# Recognizing a charged acetyltransferase surface with a nanobody

A surface that mixes charged and nonpolar groups poses a double problem: a partner must replace the water it strips from the charges while fitting closely against the hydrocarbon between them. The site studied here, on a putative acetyltransferase from Pseudoxanthomonas, was of this kind, with carboxylates and arginines lying among aliphatic and aromatic side chains. All structures were computer models, and all effects on binding were predicted from them rather than measured.

Target sequence: MPTLRLYRPDDASTLADLYARSVVHYGPRAYTAVQVSAWAATATLEGTEARCIDGRHVLVAQDADGSVLGFGDMEDDGHLDFLYIAPEAEGMRLGSLLYAALEAHALHLHVPRIFVEASELSRPLFERRGFLMLGRNDLSLGGVAIHNYRMEKRLPE

Starting nanobody: EVQLVESGGGLVQPGGSLRLSCAASGFTISDYRMSWVRQAPGKGLEWIGRIYPDGSTKYNPSLKSLVTISRDNSKNTLYLQMNSLRAEDTATYYCATIGSMFRSSDGMDYWGQGTTVTVSS

The predicted pose of the binder on its target:
């Protein structure tokens, strides 16, 4: 049974690797090979570390043997930026486990909403959690056109 | 061309104060979350704080009483005021736009080259 814990500085390289492996594994289900490559290339150690240390709430899902299976975050303004699951943890419902803990943290923060930029892959999870579509977001990663969706969930006061 | 240029570093005595500047060009700083980050010699990155587009700020709790982040939108410049400096505050200080990993419309984080602060008697 995986457990959730807070990010530790020693996690940075493992999380950057997990991010890249997750994108490469799941991304082809909805994006082209060029798009997946551009997305995976954003998984730099420096960029991952900078985000994980910037005061946001970062949760890591870990197996009993110490294997890191996923991670997610919640920023102080209700922004959920990370939600990534290792390929070897597919089907373990860790996305739902992580999201539930992140929502609980957002409620504790008293933010008016949680908001995300959901890929085609993560959009169904957020729809099931009661998020509403705000619009399509067209962007460029390293010169490669790609899209995601702005979504939000209003929280009780 | 996007550029961030830090300045104002140098040698300062323990207990002293220093204000660092970050001049931005190629974008409007008030549209972005802007951060200060530092790296002491031989150490990892340490986040100092962030200013949001609406002007609100957040700080690393261990530094909160020692630092203030501000900006001057007319000069497109970010500032870091540091007080009561100690030897452990010796580091290279960076300003940065640290955006969402999958949300940035230009697809990139931008970092300055840094300015070095040495706290020594």
């Amino acid at each position: 049974m995986p457990t959730l814990r807070l990010y530790r500085p020693d996690d940075a390289s493992t999380l950057a690797d997990l991010y890249a492996r997750s994108v490469v594994h799941y991304g082809p289900r909805a994006y082209t090979a060029v798009q997946v490559s551009a997305w995976a290339a954003t998984a730099t150690l420096e960029g991952t570390e900078a985000r994980c240390i910037d005061g946001r709430h970062v949760l890591v899902a870990q197996d009993a043997d110490g294997s890191v299976l996923g991670f997610g975050d919640m920023e102080d303004d209700g922004h959920l930026d990370f939600l990534y699951i290792a390929p070897e943890a597919e089907g373990m419902r860790l996305g739902s486990l992580l999201y539930a803990a992140l929502e609980a943290h957002a409620l504790h923060l008293h933010v008016p909403r949680i908001f995300v930029e959901a890929s085609e892959l993560s959009r169904p999870l957020f729809e099931r959690r009661g998020f509403l579509m705000l619009g399509r977001n067209d962007l460029s990663l390293g010169g490669v056109a790609i899209h995601n969706y702005r979504m939000e969930k209003r929280l009780p006061e | 061309e996007v550029q961030l240029v830090e300045s104002g570093g140098g040698l300062v005595q323990p207990g002293g104060s220093l204000r660092l500047s970050c001049a931005a060009s190629g974008f409007t700083i008030s549209d972005y979350r802007m951060s200060w980050v530092r790296q002491a010699p031989g150490k990892g990155l340490e986040w100092i704080g962030r200013i949001y587009p609406d002007g609100s700020t957040k700080y690393n709790p261990s530094l909160k009483s020692l630092v203030t982040i501000s900006r001057d939108n007319s000069k497109n410049t970010l500032y870091l005021q540091m007080n009561s400096l100690r030897a452990e505050d010796t580091a290279t200080y960076y300003c940065a736009t640290i955006g969402s990993m999958f949300r940035s419309s230009d697809g990139m984080d931008y970092w300055g080259q840094g300015t070095t602060v040495t706290v020594s008697s």

Residues are numbered sequentially along each chain, without an antibody numbering scheme. In the starting model, the binder's Arg33 in CDR1 and Arg50 and Lys58 in CDR2 paired with acidic target loops. Its framework residues Leu45, Trp47 and Trp111 lay against the target stretch from Glu49 to Gly55, and CDR3 supplied the remaining contacts. Each variant was made from the best design so far, called the parent, and compared with it.

## The acidic loop and the neighboring helix

The double mutation Arg33Gly and Ile98Arg ranked far lower than the starting design. In that parent, Arg33 formed salt bridges with the target's Glu75 and Asp77, while Ile98 rested against target Ala50 and Arg51. The variant could not be placed reliably on the target. Lost charge pairing and a new cation near Arg51 were both plausible causes, but their effects could not be separated.

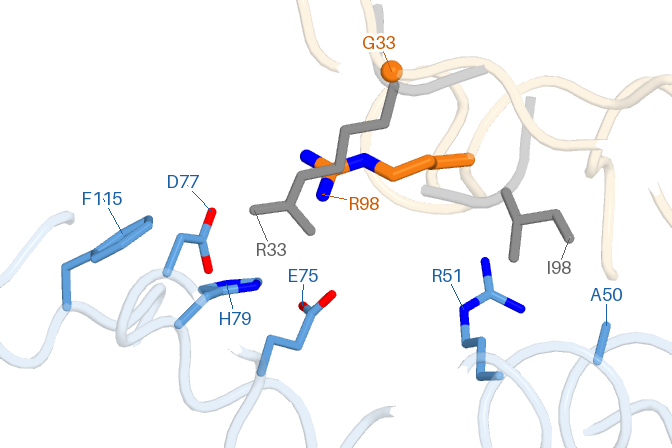
Arg33Gly and Ile98Arg, with the variant laid onto the parent's pose, showing old side chains in gray, new ones in orange, and target residues including Ala50, Arg51, Glu75 and Asp77 in blue. These views use one predicted model apiece and draw its polar contacts as dashes; the text goes by what most predictions agree on, which may be fewer bonds.

Gly99Tyr ranked about level with the parent and was not kept. The glycine had only grazed the target's Arg51 and Asp81, whereas the tyrosine lay against target Glu75. There was apparently room for a ring here, but filling it brought no predicted advantage.

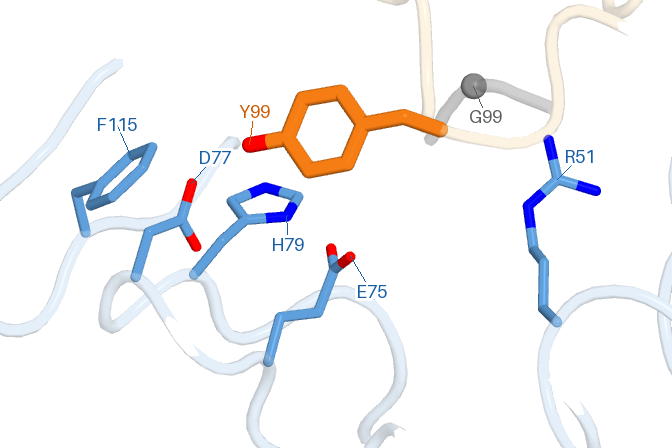
Gly99Tyr, with target Arg51, Glu75, Asp77, His79 and Phe115.

Ser100Lys left the ranking essentially unchanged, and serine stayed. The serine had no consistent partner, and the lysine merely brushed the target's Arg51. Although the site was rich in carboxylates, the added charge formed no steady pair with any of them.

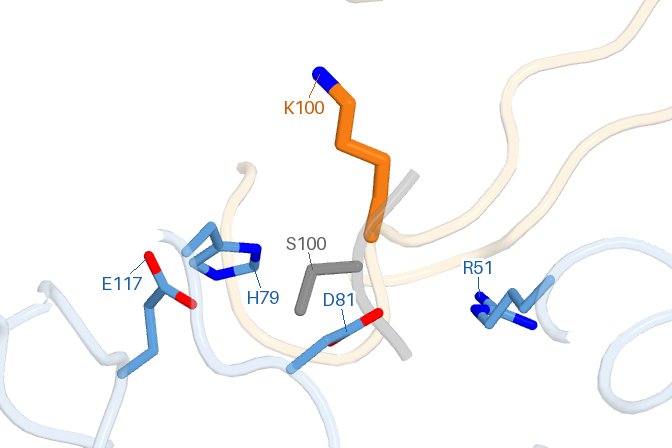
Ser100Lys, with target Arg51, His79, Asp81 and Glu117.

Together, Gly99Trp and Arg103Ala ranked lower. The binder's Arg103 had lain against target Phe115 and formed a salt bridge with target Glu117, while Gly99 had made only glancing contact. No dependable pose emerged for the variant. Since a ring had been tolerated at position 99, removal of the arginine was the likelier cause, although the larger indole could also have contributed.

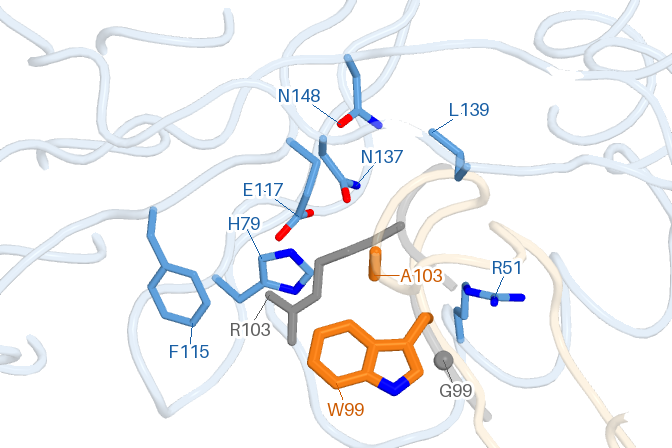
Gly99Trp and Arg103Ala, with target residues including Arg51, His79, Phe115 and Glu117.

## CDR3 around the target's Arg51 and Asp81

Met101Asp lowered the ranking. The methionine had packed against the target's Arg51, whereas the aspartate touched target Tyr19 and formed a hydrogen bond with it. A carboxylate is costly to remove from water, and the new bond probably did not repay both that cost and the loss of the methionine's packing.

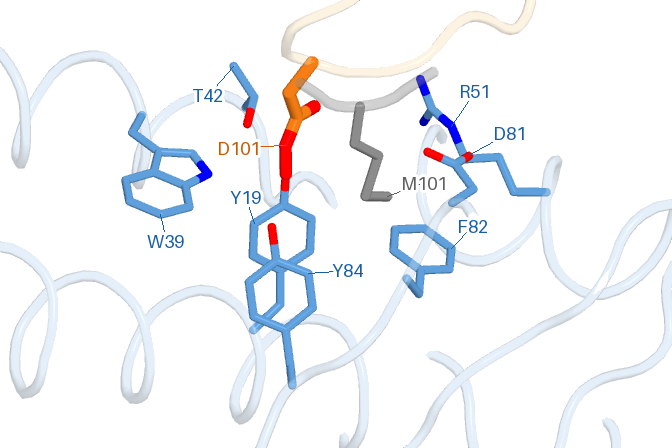
Met101Asp, with target residues including Tyr19, Arg51, Asp81 and Phe82.

The Asp109Ser variant ranked below the parent. The binder's Asp109 had formed a salt bridge with the target's Arg51, and without it the modelling found no convincing arrangement of the complex. A short, neutral hydroxyl side chain was presumably a poor substitute for a carboxylate opposite a guanidinium group.

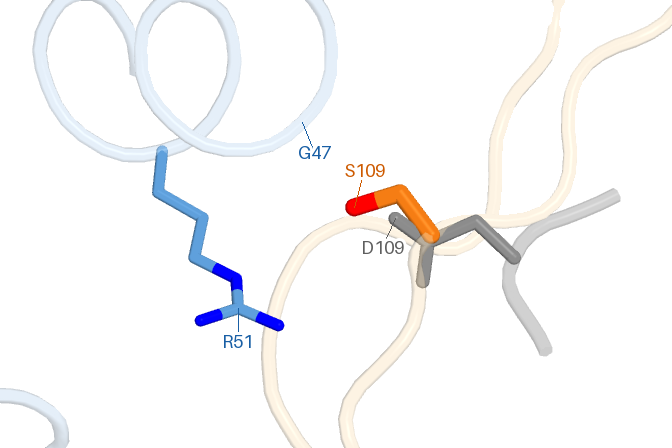
Asp109Ser, with target Gly47 and Arg51.

Ser100Arg ranked higher and became the new parent. Where serine had lacked a partner, arginine formed a salt bridge with the target's Asp77 and lay against its His79 and Phe115. The binder's Arg33 gave up its own bridge to Asp77, while Met101 gained contact with target Asp81, and Phe102 with target Thr42 and Leu139. Because lysine had brought no benefit, charge alone seemed insufficient. The broad, flat guanidinium group probably mattered, since it can pair with a carboxylate while resting against rings.

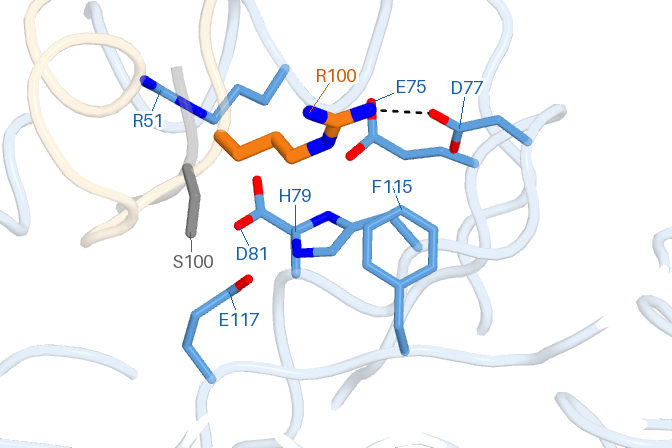
Ser100Arg, with target residues including Glu75, Asp77, His79 and Phe115.

Arg100Ala ranked lower than this new parent, so arginine was retained. Alanine lost the contacts with target Asp77, His79 and Phe115 and scarcely reached target Arg51. Backbone hydrogen bonds from the binder's Gly99 to target Arg51 and from Met101 to target Asp81 also disappeared. Arg33 recovered its bridge to Asp77, but this did not compensate, suggesting that Arg100 also helped to seat the neighboring loop.

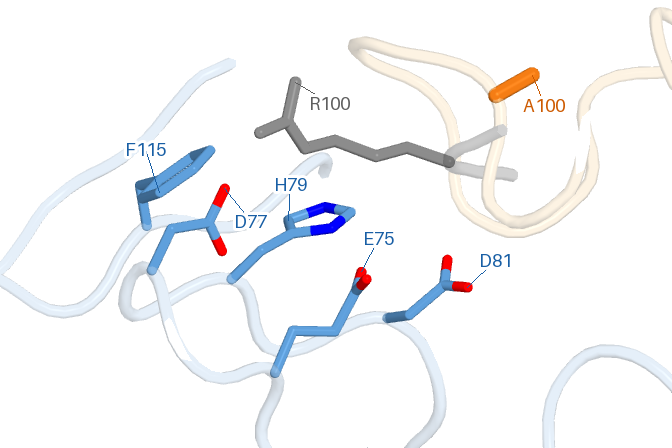
Arg100Ala, with target Glu75, Asp77, His79, Asp81 and Phe115.

With Met101Trp, the design ranked lower. In the parent, methionine fitted among the target's Tyr19, Arg51, Asp81 and Phe82. Tryptophan preserved most of this, including the backbone hydrogen bond to Asp81, but no longer packed against that residue, and the binder's Phe102 lost touch with target Thr42. A flexible chain seemed to suit the space better than a rigid indole.

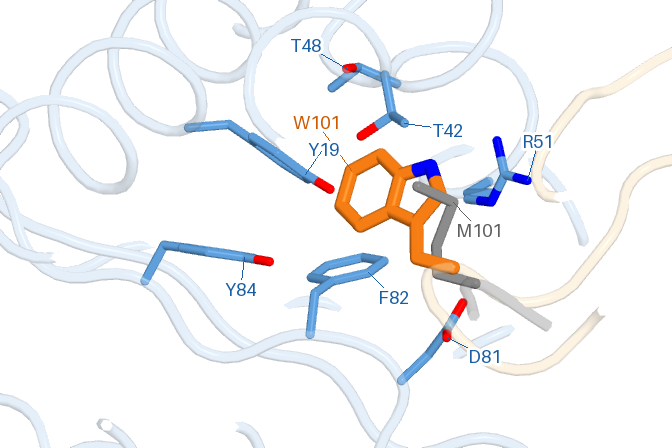
Met101Trp, with target residues including Tyr19, Thr42, Arg51, Asp81 and Phe82.

## The helix face at the target's Ala50

Ile98Lys ranked far below the parent. The isoleucine had covered the target's Ala50 and Arg51, and the lysine variant yielded no trustworthy pose. Placing an ammonium group beside a methyl group and another cation was probably unfavorable, a reading consistent with the earlier double mutant that carried arginine here.

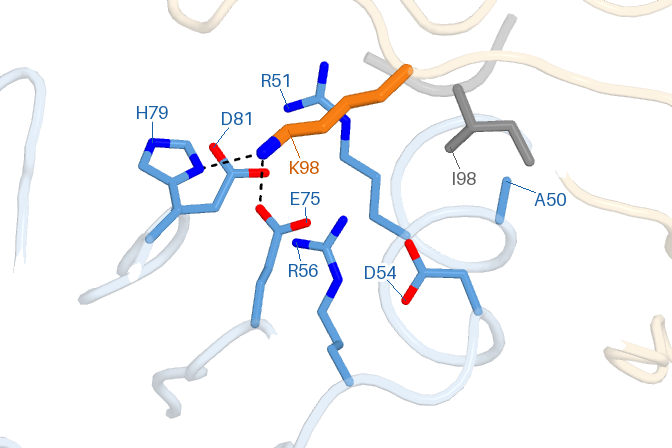
Ile98Lys, with target residues including Ala50, Arg51, Asp54 and Arg56.

Ile98Ala also ranked far lower. The packing of isoleucine against target Ala50 and Arg51 again gave way to a complex too uncertain to interpret. Alanine introduced no charge, so the result suggested that this position needed enough nonpolar bulk to reach the helix or to support the base of CDR3.

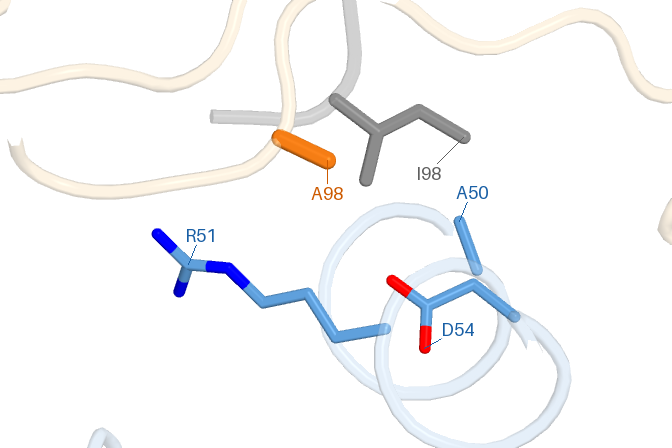
Ile98Ala, with target Ala50, Arg51 and Asp54.

Ile98Leu ranked far higher and was carried forward. Leucine kept the contact with target Ala50 but not that with Arg51. Elsewhere, the binder's Met108 gained packing against target Leu141, and Trp111 against target Glu46. However, Met101 lost its packing with target Asp81, Phe102 its contact with target Thr42, and Arg103 its salt bridge with target Glu117, while the binder's Arg50 came near the like charge of target Arg56. These mixed changes did not explain so large a gain. Moving the side-chain branch one carbon outward may have let the loop sit more comfortably.

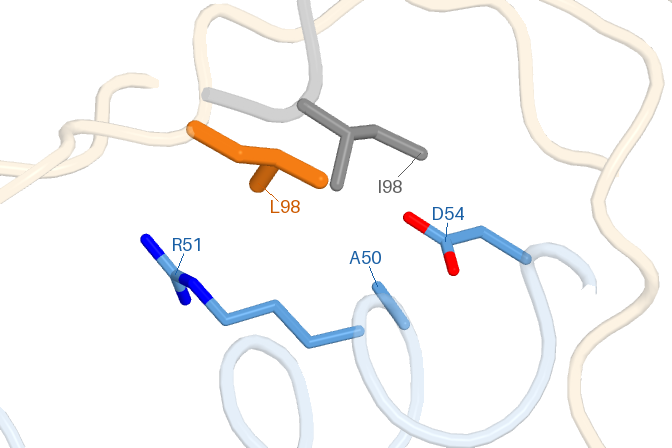
Ile98Leu, with target Ala50, Arg51 and Asp54.

## The CDR3 backbone and the base of the loop

The combination of Gly99Lys and Ser105Lys ranked higher, and both mutations entered the parent. Each position kept its main-chain hydrogen bonding, 99 with the target's Arg51 and 105 with the backbone of target Ser140. Neither lysine formed a salt bridge, but packing was gained between Met101 and target Asp81, Phe102 and target Thr42, and Arg103 and target Phe115. A shift in loop shape or general attraction to an acidic surface could have been responsible, and neither mutation could be credited alone.

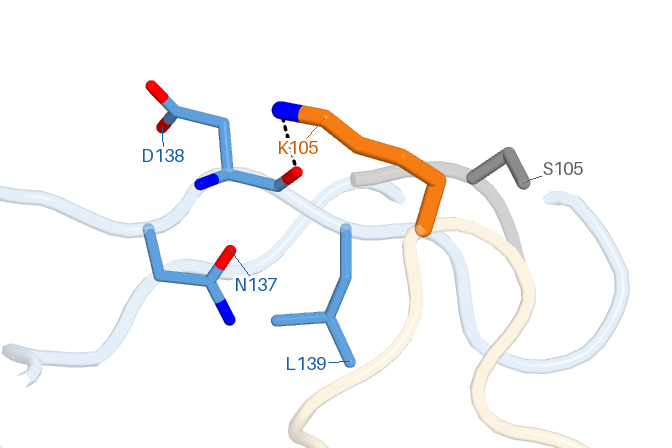
Ser105Lys, with target Asn137, Asp138 and Leu139.

Asp109Asn ranked far lower than the parent. The aspartate had still been paired with the target's Arg51, and the amide variant had no well-defined placement. Asparagine retains nearly the size and shape of aspartate, so this result, together with the serine variant, pointed to the negative charge as the important property.

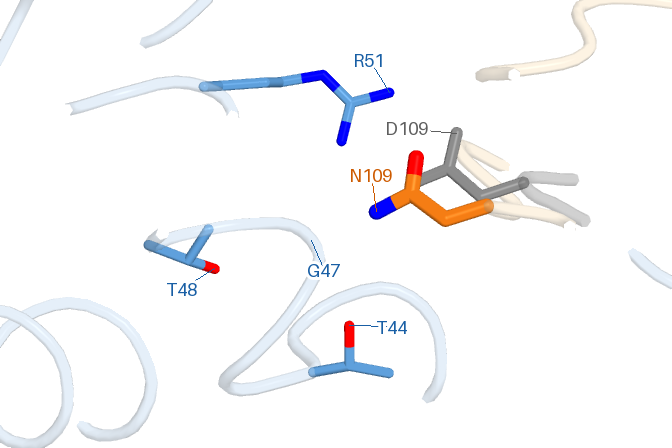
Asp109Asn, with the variant laid onto the parent's pose beside target Thr44, Gly47, Thr48 and Arg51.

Pairing Leu98Trp with Met101Tyr sent the ranking far lower. Tryptophan reached beyond target Ala50 to Arg51 and Asp54, forming a hydrogen bond with the latter. Tyrosine, however, made no lasting contact, abandoning the methionine's place among target Tyr19, Arg51, Asp81 and Phe82. Framework contacts shifted too, as Trp47 gained target Gly55 and Leu45 lost target Glu46. The larger rings may have displaced the binder, although their individual effects remained unresolved.

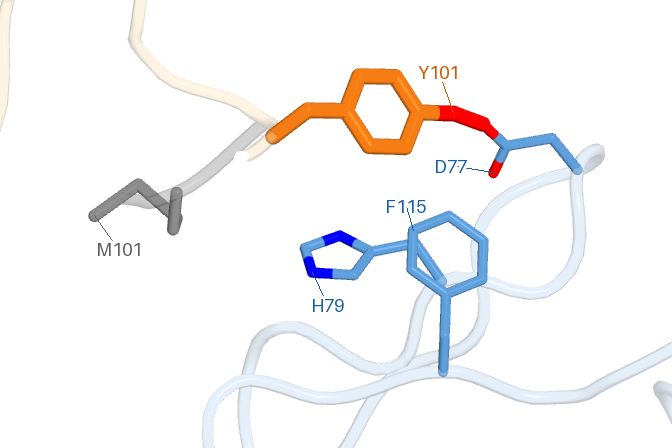
Met101Tyr, with the parent laid onto the variant's pose beside target Asp77, His79 and Phe115.

## The target loops at Asp54 and Gly142

Arg50Tyr ranked about the same as the parent and was not adopted. The binder's arginine had formed a salt bridge with target Asp54 while lying close to target Arg56. Tyrosine kept the packing against Asp54 and substituted a hydrogen bond, while the binder's Arg33 came near target Arg51. The lost attraction and the changes in repulsion may have roughly cancelled.

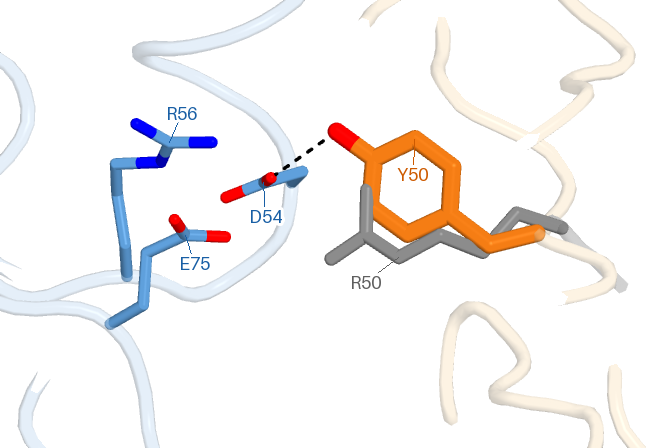
Arg50Tyr, with target Asp54, Arg56 and Glu75.

Met108Ile made no appreciable difference to the ranking, and methionine remained. Both side chains rested against the target's Leu141 and Gly142, suggesting that this patch accepted either nonpolar shape.

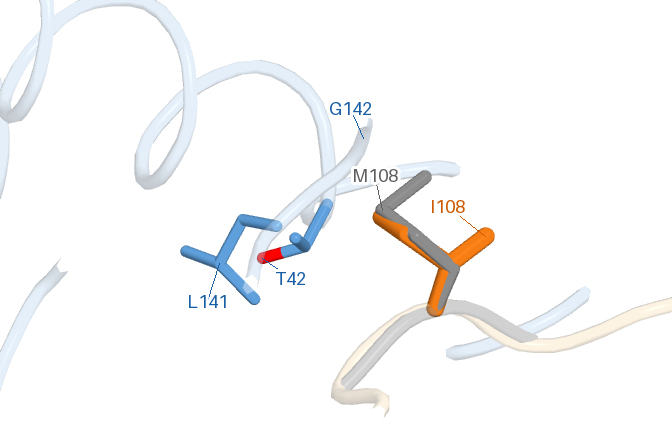
Met108Ile, with target Thr42, Leu141 and Gly142.

## The interface as a whole

The best design carried Ile98Leu, Gly99Lys, Ser100Arg and Ser105Lys, all in CDR3. It ranked far higher than the starting nanobody, and its interface was predicted with confidence.

Final nanobody: EVQLVESGGGLVQPGGSLRLSCAASGFTISDYRMSWVRQAPGKGLEWIGRIYPDGSTKYNPSLKSLVTISRDNSKNTLYLQMNSLRAEDTATYYCATLKRMFRSKDGMDYWGQGTTVTVSS

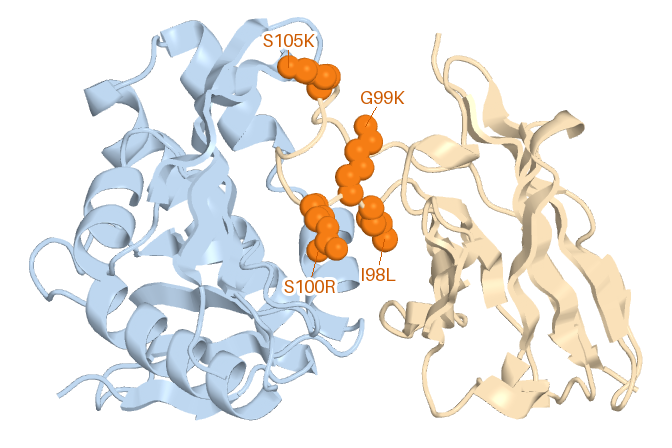
The whole final complex, with the target in pale blue, the binder in pale orange and the side chains that differ from the start as orange spheres.

The predictions favored a medium-sized aliphatic side chain at binder position 98 against target Ala50, with leucine well ahead of isoleucine, and a carboxylate at 109 opposite target Arg51. At 100 they favored arginine, which in the final model paired with target Glu75 and Asp77 and lay against His79. At 101 they preferred flexible methionine among target Tyr19, Arg51, Asp81 and Phe82. Lysines at 99 and 105 were favored as a pair, while position 50 tolerated tyrosine and 108 tolerated isoleucine.

The binder's Arg33 and Arg103, paired with target Glu75 and Glu117 respectively, appeared worth keeping, although each was removed only in a double mutant. Its Phe102, Lys58 and framework residues Leu45, Trp47 and Trp111 also carried modelled contacts but were never varied.

The changes to avoid, by these predictions, were a cation or a very small side chain at 98, a neutral residue at 109, aspartate or tryptophan at 101, and large rings at 98 and 101 together. Added bulk or an extra hydrogen bond did not in itself improve predicted binding. The models favored charges shaped to meet their partners and nonpolar side chains that fitted the space available.